# Designing a minibinder against a Lentzea phosphopantetheine-binding protein

The target is a phosphopantetheine-binding protein from Lentzea.

Target sequence: MATTEWLPEFETVVRRHLPLLDANTPITPDLALADHGLNSLAMIRLLVDIEDGFGVEFPDDVLAASAFRTAGALWTVLNQVLAA

Starting binder: SLFDYYDVRAIPLSEEENNLLLFGIVKAKKTGEKVLFAIEKVGDKVELFYDEGTSKEDVLLALELVREVVKGNPLLKQVVEQAIEIIKERIAQ

In silico complex, binder last:
């Protein structure tokens, strides 16, 4: 069956910050994070959790509100930082 | 200083305006407690958010630190000063 292209750790971290997302709903790349509870504070907590969990710091030039619009957008930015 | 660490970032919310999300994480030296806040600016409107369990006095202290960090940026300074007025009003209630 279809699975995500991201690391399981990424999905675990993202799901933790989506309190309105049902546990049985899969996270797809086009999932709109704001629709599932990602408000401004949750976005900050998610950013911190990602940076801590993956041992990275997002550069200012890639960090924008658009990166948090969907799970796919966020994974893309994280992947760029991990490949650097 | 009373703080071990601070992380302050501003994220543009719109390409056409000075709409932004300013957020900060400030860690107190004595307790290790993190103060997390967000300030949203949309047009002339500023709103301040923080966790319900964080004391308003700690939020004020964190914002005062952030004001010094961003004082070289007039837009960010204005936004933080408005947030300070918001939290002061909440403390006075």
């Amino acid at each position: 069956m279809a699975t995500t292209e991201w690391l399981p750790e990424f999905e675990t971290v993202v799901r933790r910050h989506l309190p309105l997302l049902d546990a049985n709903t899969p996270i797809t790349p086009d999932l709109a994070l704001a629709d599932h509870g990602l408000n401004s504070l949750a976005m900050i907590r998610l950013l911190v959790d990602i940076e801590d969990g993956f041992g990275v710091e997002f550069p200012d030039d890639v960090l924008a509100a658009s990166a948090f619009r969907t799970a796919g957008a966020l994974w893309t930015v994280l992947n760029q930082v991990l490949a650097a | 200083s009373l703080f071990d660490y601070y992380d302050v970032r501003a994220i543009p919310l719109s390409e056409e305006e000075n709409n932004l999300l300013l957020f900060g994480i400030v860690k107190a030296k004595k307790t290790g407690e993190k103060v997390l806040f967000a300030i949203e600016k949309v047009g002339d409107k500023v709103e301040l958010f923080y966790d319900e369990g964080t004391s308003k006095e700690d939020v004020l202290l964190a914002l005062e630190l952030v004001r010094e960090v961003v004082k070289g940026n007039p837009l960010l300074k204005q936004v933080v000063e408005q947030a300070i007025e918001i939290i002061k009003e909440r403390i006075a209630q």

Nothing here was measured in a lab: the structures and the effect of every substitution are computed predictions.

## Leu36 to Arg and Ala38 to Phe

Changing binder Leu36 to Arg and Ala38 to Phe is predicted to weaken binding. Both sit on the third strand, where Leu36 rests on target Leu41, Ile44 and Arg45, and Ala38 only grazes the target. The variant cannot be placed reliably. Charge repulsion from target Arg45 or crowding by Phe could be responsible.

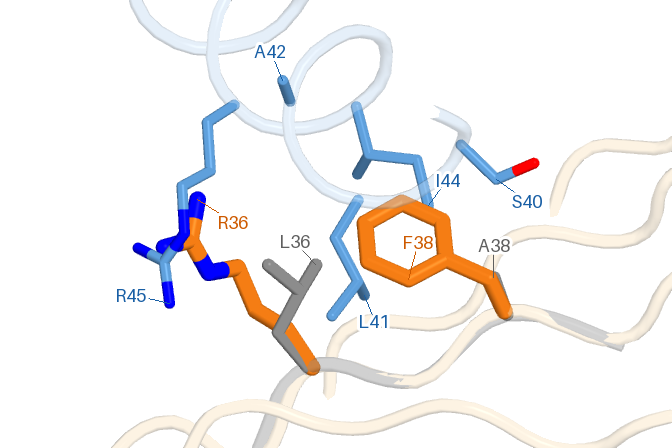
Leu36 to Arg and Ala38 to Phe, overlaid on the earlier pose near target Ser40, Leu41, Ile44 and Arg45, with old side chains gray, new ones orange and target residues blue. Throughout, dashed lines are the polar contacts of just the one model drawn; the description keeps to bonds found in a majority of the models.

## Ala38 to Glu and Phe49 to Ala

Ala38 to Glu with Phe49 to Ala is predicted to be deleterious. No dependable pose emerges. Glu may put a charge too near target Leu41 and Ile44, while Ala removes the fourth-strand ring that leaned on that leucine.

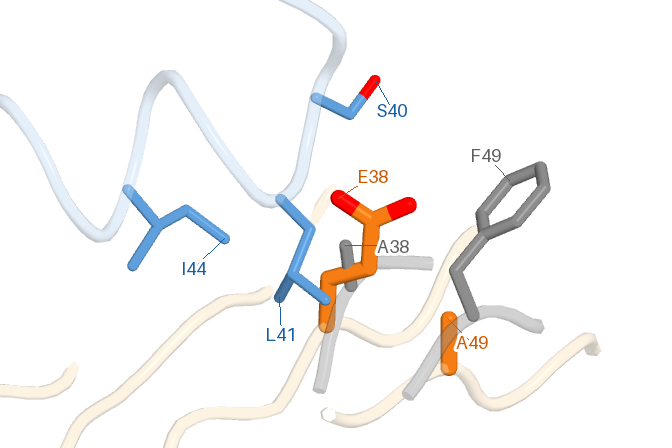
Ala38 to Glu and Phe49 to Ala, with target Ser40, Leu41 and Ile44.

## Arg9 to Met

With Arg9 to Met, predicted affinity is lower. This first-strand arginine forms a salt bridge with target Glu51 and touches Leu63. The variant's placement is uncertain, but uncharged Met cannot make that bridge, which probably explains the loss.

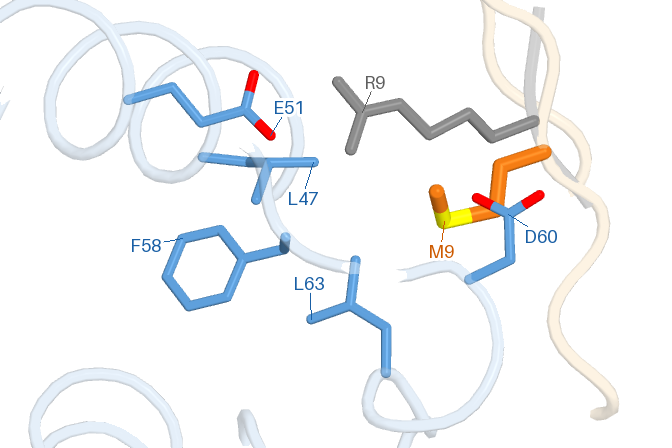
Arg9 to Met, with target Glu51, Phe58 and Leu63.

## Ile25 to Val

Ile25 to Val is predicted to be neutral. The shorter side chain on the second strand no longer holds against target Val48, so that contact seems dispensable here. The working design is still the starting sequence.

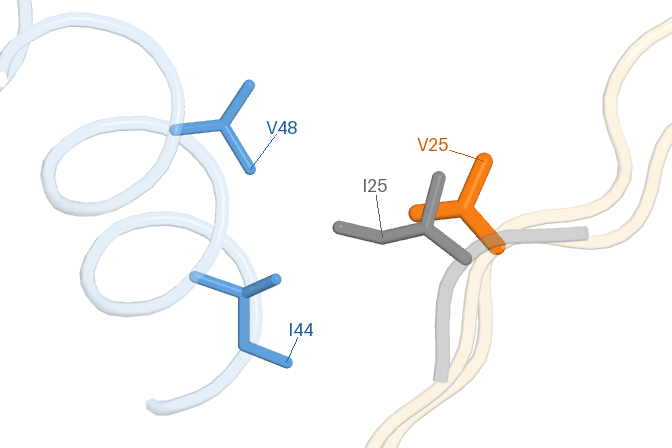
Ile25 to Val, with target Ile44 and Val48.

## Phe23 to Lys and Phe49 to Tyr

Phe23 to Lys plus Phe49 to Tyr leaves predicted affinity about the same. On the second strand, Phe23 covers target Ile44 and Leu47, whereas Lys lies along Met43 and Ile44 and hydrogen-bonds to the Ser40 backbone. Tyr49 only brushes target Leu41, and binder Arg9 gains a salt bridge to target Glu57. Gains and losses may cancel, and neither substitution is kept.

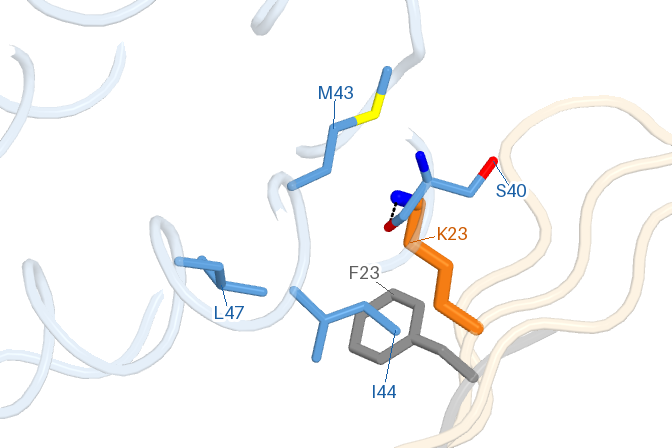
Phe23 to Lys, with target Ser40, Met43, Ile44 and Leu47.

## Ala38 to Thr

Ala38 to Thr is predicted to strengthen binding. Where Ala hardly reaches the target, Thr hydrogen-bonds to Ser40 and nestles against it and Leu41. A small side chain with both a hydroxyl and a methyl appears to suit this partly polar spot, even though binder Ile25 slips off target Val48. Thr38 enters the working design.

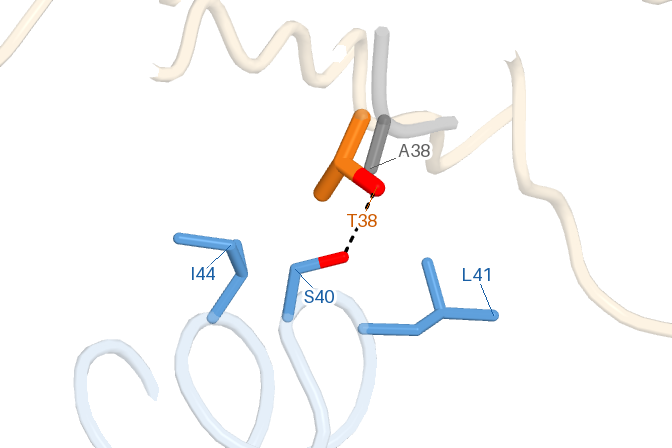
Ala38 to Thr, with target Ser40, Leu41 and Ile44.

## Tyr5 to Phe

The modelled interaction gets weaker with Tyr5 to Phe, which is dropped. Neither residue at this loop position makes a lasting target contact. Binder Pro12 loses touch with target Ala64, but the contacts offer no direct explanation.

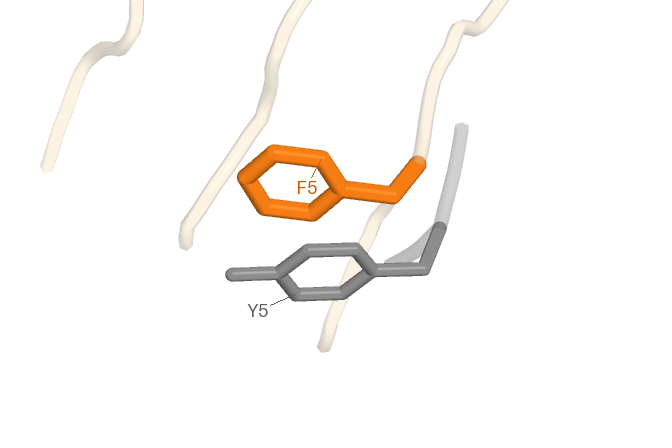
Tyr5 to Phe, with no target residue near enough to draw.

## Pro12 to Arg and Gln78 to Lys

Pro12 to Arg together with Gln78 to Lys gives much higher predicted affinity. Pro12, on the first strand, sits against target Ala64 and shares a backbone hydrogen bond with Ala65, while Arg merely skims Leu63. Position 78, in the second helix, has no steady target contact either way.

The benefit may come from a rearrangement: binder Arg9 now bridges to target Glu57, binder Leu13 meets target Ala64, and binder Asp7 is no longer close to the like-charged target Glu51. Neither substitution can be credited alone, and both join Thr38 in the working design.

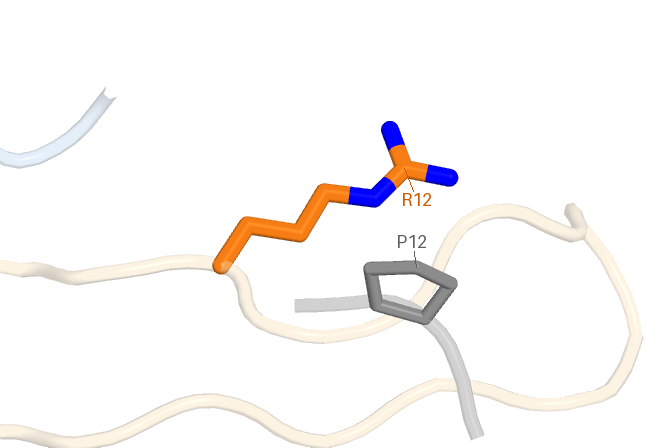
Pro12 to Arg, with the old binder overlaid on the new pose and no target residue near enough to draw.

## Arg9 to Met and Phe37 to Ile

Combining Arg9 to Met with Phe37 to Ile is predicted to be strongly deleterious. Arg9 now pairs with target Glu51 and Glu57 and hydrogen-bonds to the Phe58 backbone; Met keeps only a faint touch on Asp60. Position 37 grazes target Ile44 before and after. Since Met9 alone also lowered predicted affinity, it is the likelier cause.

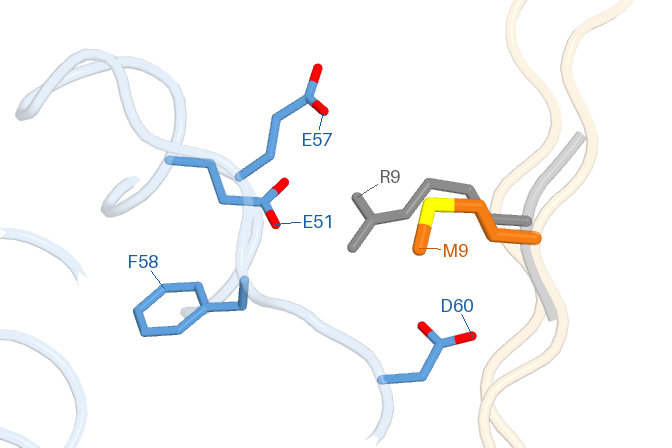
Arg9 to Met, with target Glu51, Glu57, Phe58 and Asp60.

## Ile25 to Phe and Thr38 to Trp

Predicted affinity falls sharply with Ile25 to Phe and Thr38 to Trp. Phe25 keeps target Val48 but loses Ile44. Trp38 trades target Ile44 for Leu41 and gives up the hydrogen bond to Ser40. Binder Leu13, Leu21 and Leu36 also shed contacts, suggesting that the added bulk disturbs the sheet's fit.

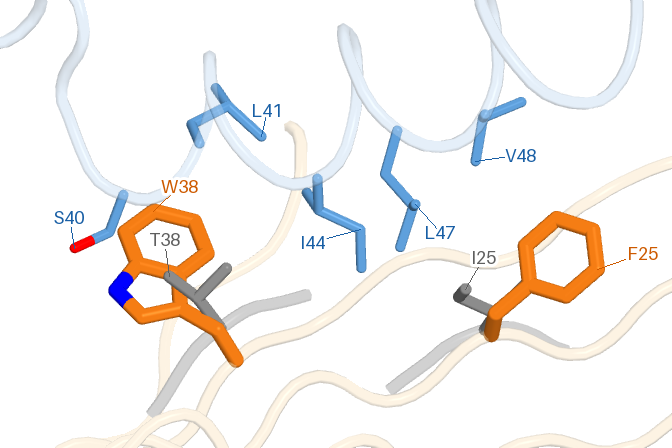
Ile25 to Phe and Thr38 to Trp, with target Ser40, Leu41, Ile44 and Val48.

## Leu13 to Phe

Leu13 to Phe is predicted to weaken binding. This loop leucine lies against target Ala64, Ala65 and Phe68, with a backbone hydrogen bond to Ala65. Phe touches target Leu63, Ala64 and Phe68 but loses that bond, perhaps because the ring displaces the loop.

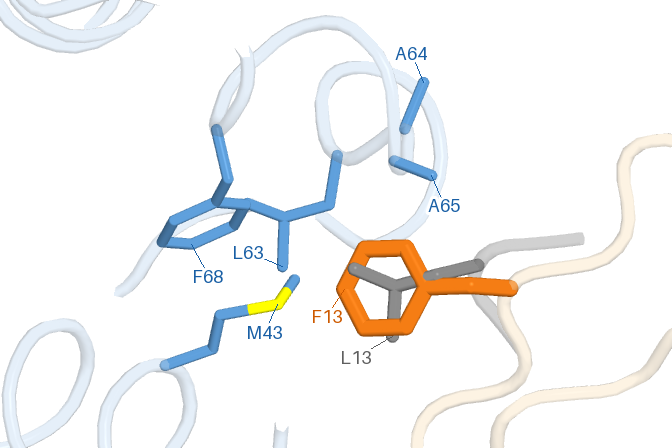
Leu13 to Phe, with target Leu63, Ala64, Ala65 and Phe68.

## Glu40 to Ile

For binder Glu40 to Ile, the modelled interaction gets much weaker. The glutamate, on the third strand, hydrogen-bonds to target Ser40. The variant has no trustworthy pose, plausibly because a hydrocarbon side chain cannot replace that polar anchor.

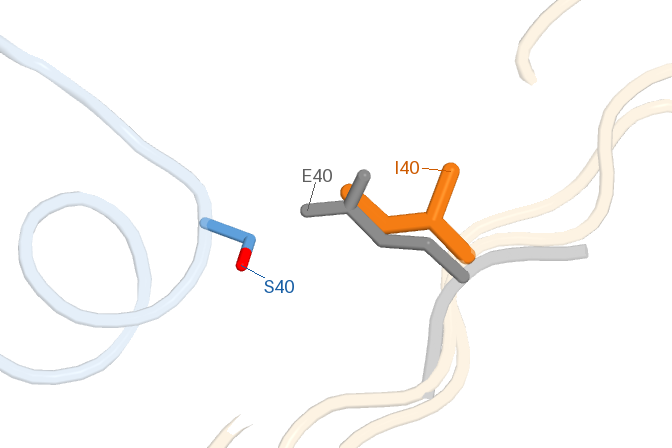
Binder Glu40 to Ile, with target Ser40.

## Glu40 to Asp and Phe49 to Leu

Glu40 to Asp with Phe49 to Leu lowers predicted affinity. Asp keeps the charge but is one carbon shorter, and it loses steady contact with target Ser40. Position 49 is marginal to target Ser40 and Leu41 with either residue, so lost reach at binder position 40 is the more plausible explanation.

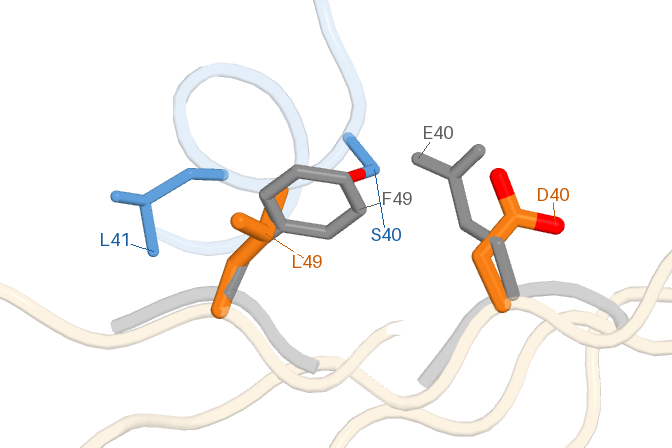
Glu40 to Asp and Phe49 to Leu, with target Ser40 and Leu41.

## Arg9 to Asn and Thr38 to Ala

Arg9 to Asn and Thr38 to Ala are together predicted to weaken binding greatly. Short, neutral Asn retains none of the arginine's contacts. Ala38 still touches target Ser40 but loses the hydrogen bond and Ile44, and binder Phe23 leaves target Leu47. Earlier single substitutions suggest that both changes contribute.

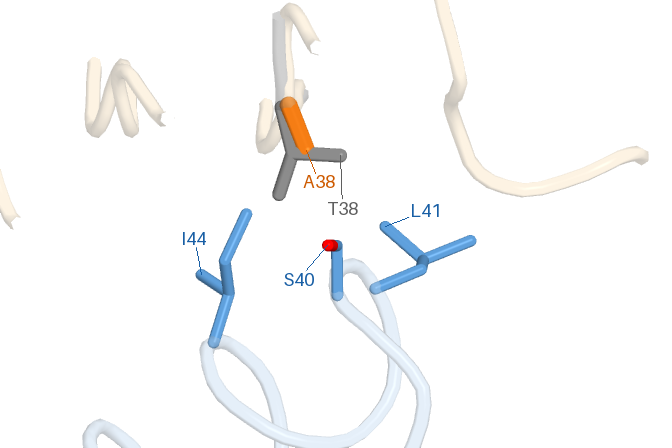
Thr38 to Ala, with target Ser40, Leu41 and Ile44.

## Phe23 to Glu and Leu36 to Ile

With Phe23 to Glu and Leu36 to Ile, predicted affinity is far lower. In the working design, Phe23 covers target Met43, Ile44, Leu47 and Phe68, and Leu36 meets Ile44, Arg45 and Val48. The variant cannot be positioned with confidence. Glu may be costly to bury here, lacking the long hydrocarbon stem of the lysine tolerated earlier, though Ile36's different branching could also matter.

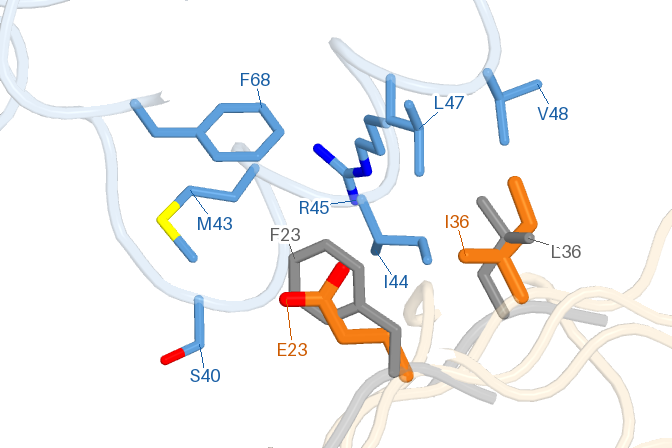
Phe23 to Glu and Leu36 to Ile, with target Met43, Ile44, Arg45, Leu47, Val48 and Phe68.

## Leu13 to Ile

Leu13 to Ile makes essentially no difference to predicted affinity. Ile exchanges target Phe68 for Leu63 while preserving contact with Ala64 and Ala65, including the backbone hydrogen bond. A similarly sized aliphatic residue apparently serves equally well, and the working design keeps Leu.

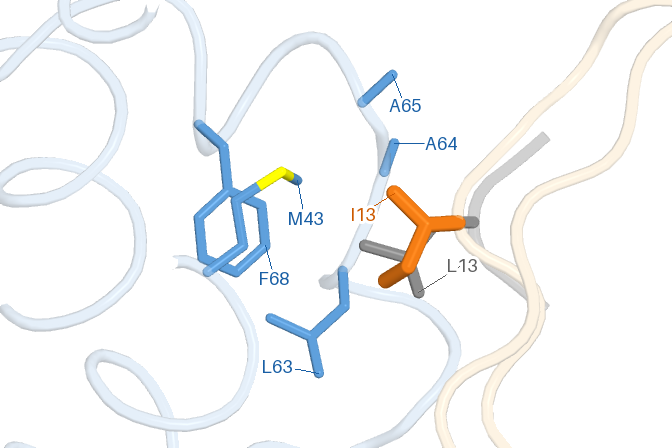
Leu13 to Ile, with target Leu63, Ala64, Ala65 and Phe68.

## Leu13 to Lys

Leu13 to Lys is predicted to be highly deleterious. Lys lies against target Met43 and Phe68, abandoning Ala64, Ala65 and the backbone hydrogen bond. Phe lost that bond too, and the larger penalty here may reflect a charge among nonpolar neighbours.

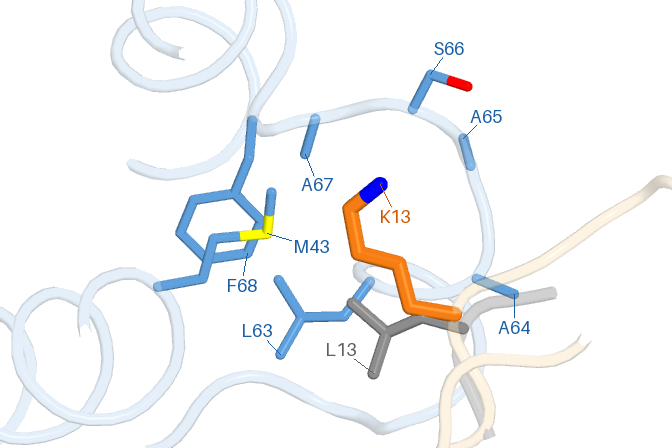
Leu13 to Lys, with target Met43, Ala64, Ala65 and Phe68.

## The final design and what the target wants

The best design carries Pro12 to Arg, Ala38 to Thr and Gln78 to Lys. Its interface is modelled with confidence, and its predicted affinity is much higher than the starting binder's.

Final binder: SLFDYYDVRAIRLSEEENNLLLFGIVKAKKTGEKVLFTIEKVGDKVELFYDEGTSKEDVLLALELVREVVKGNPLLKKVVEQAIEIIKERIAQ

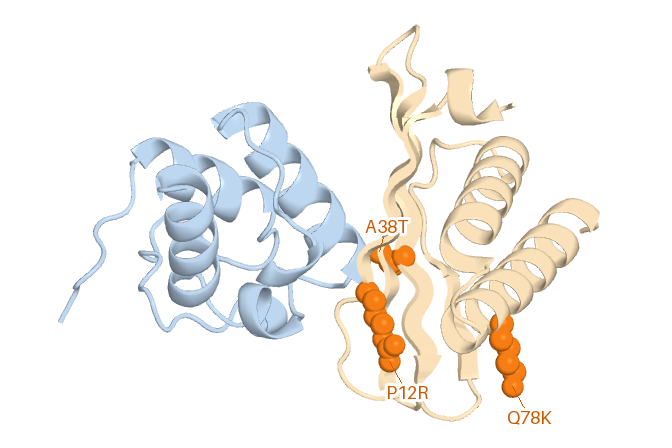
The final complex, with the target pale blue, the binder pale orange and the side chains changed from the start as orange spheres.

The predictions favor a largely nonpolar sheet face over target Met43, Ile44, Leu47 and Val48, supplied by binder Leu21, Phe23, Ile25 and Leu36. There is some latitude: on the starting design, Val25 is tolerated, as is Lys23 alongside Tyr49. Binder position 13 does best with Leu or Ile, which preserve the backbone hydrogen bond to target Ala65.

Around that core, the models favor Arg9 for target Glu51 and Glu57, and both small, hydroxyl-bearing Thr38 and long, polar Glu40 for target Ser40. Arg12 and Lys78 are supported only as a pair. Binder Lys34 and Asp51 form salt bridges with target Asp52 and Arg45, respectively, though neither was varied.

The predictions argue against removing the charge at binder position 9, placing Phe or Lys at 13, putting Ile at 40, or swapping Tyr5 for Phe. Less certainly, because they appeared only in pairs, they also disfavor Glu23, Phe25, Arg or Ile at 36, aromatic or acidic residues at 38, and the shorter Asp40.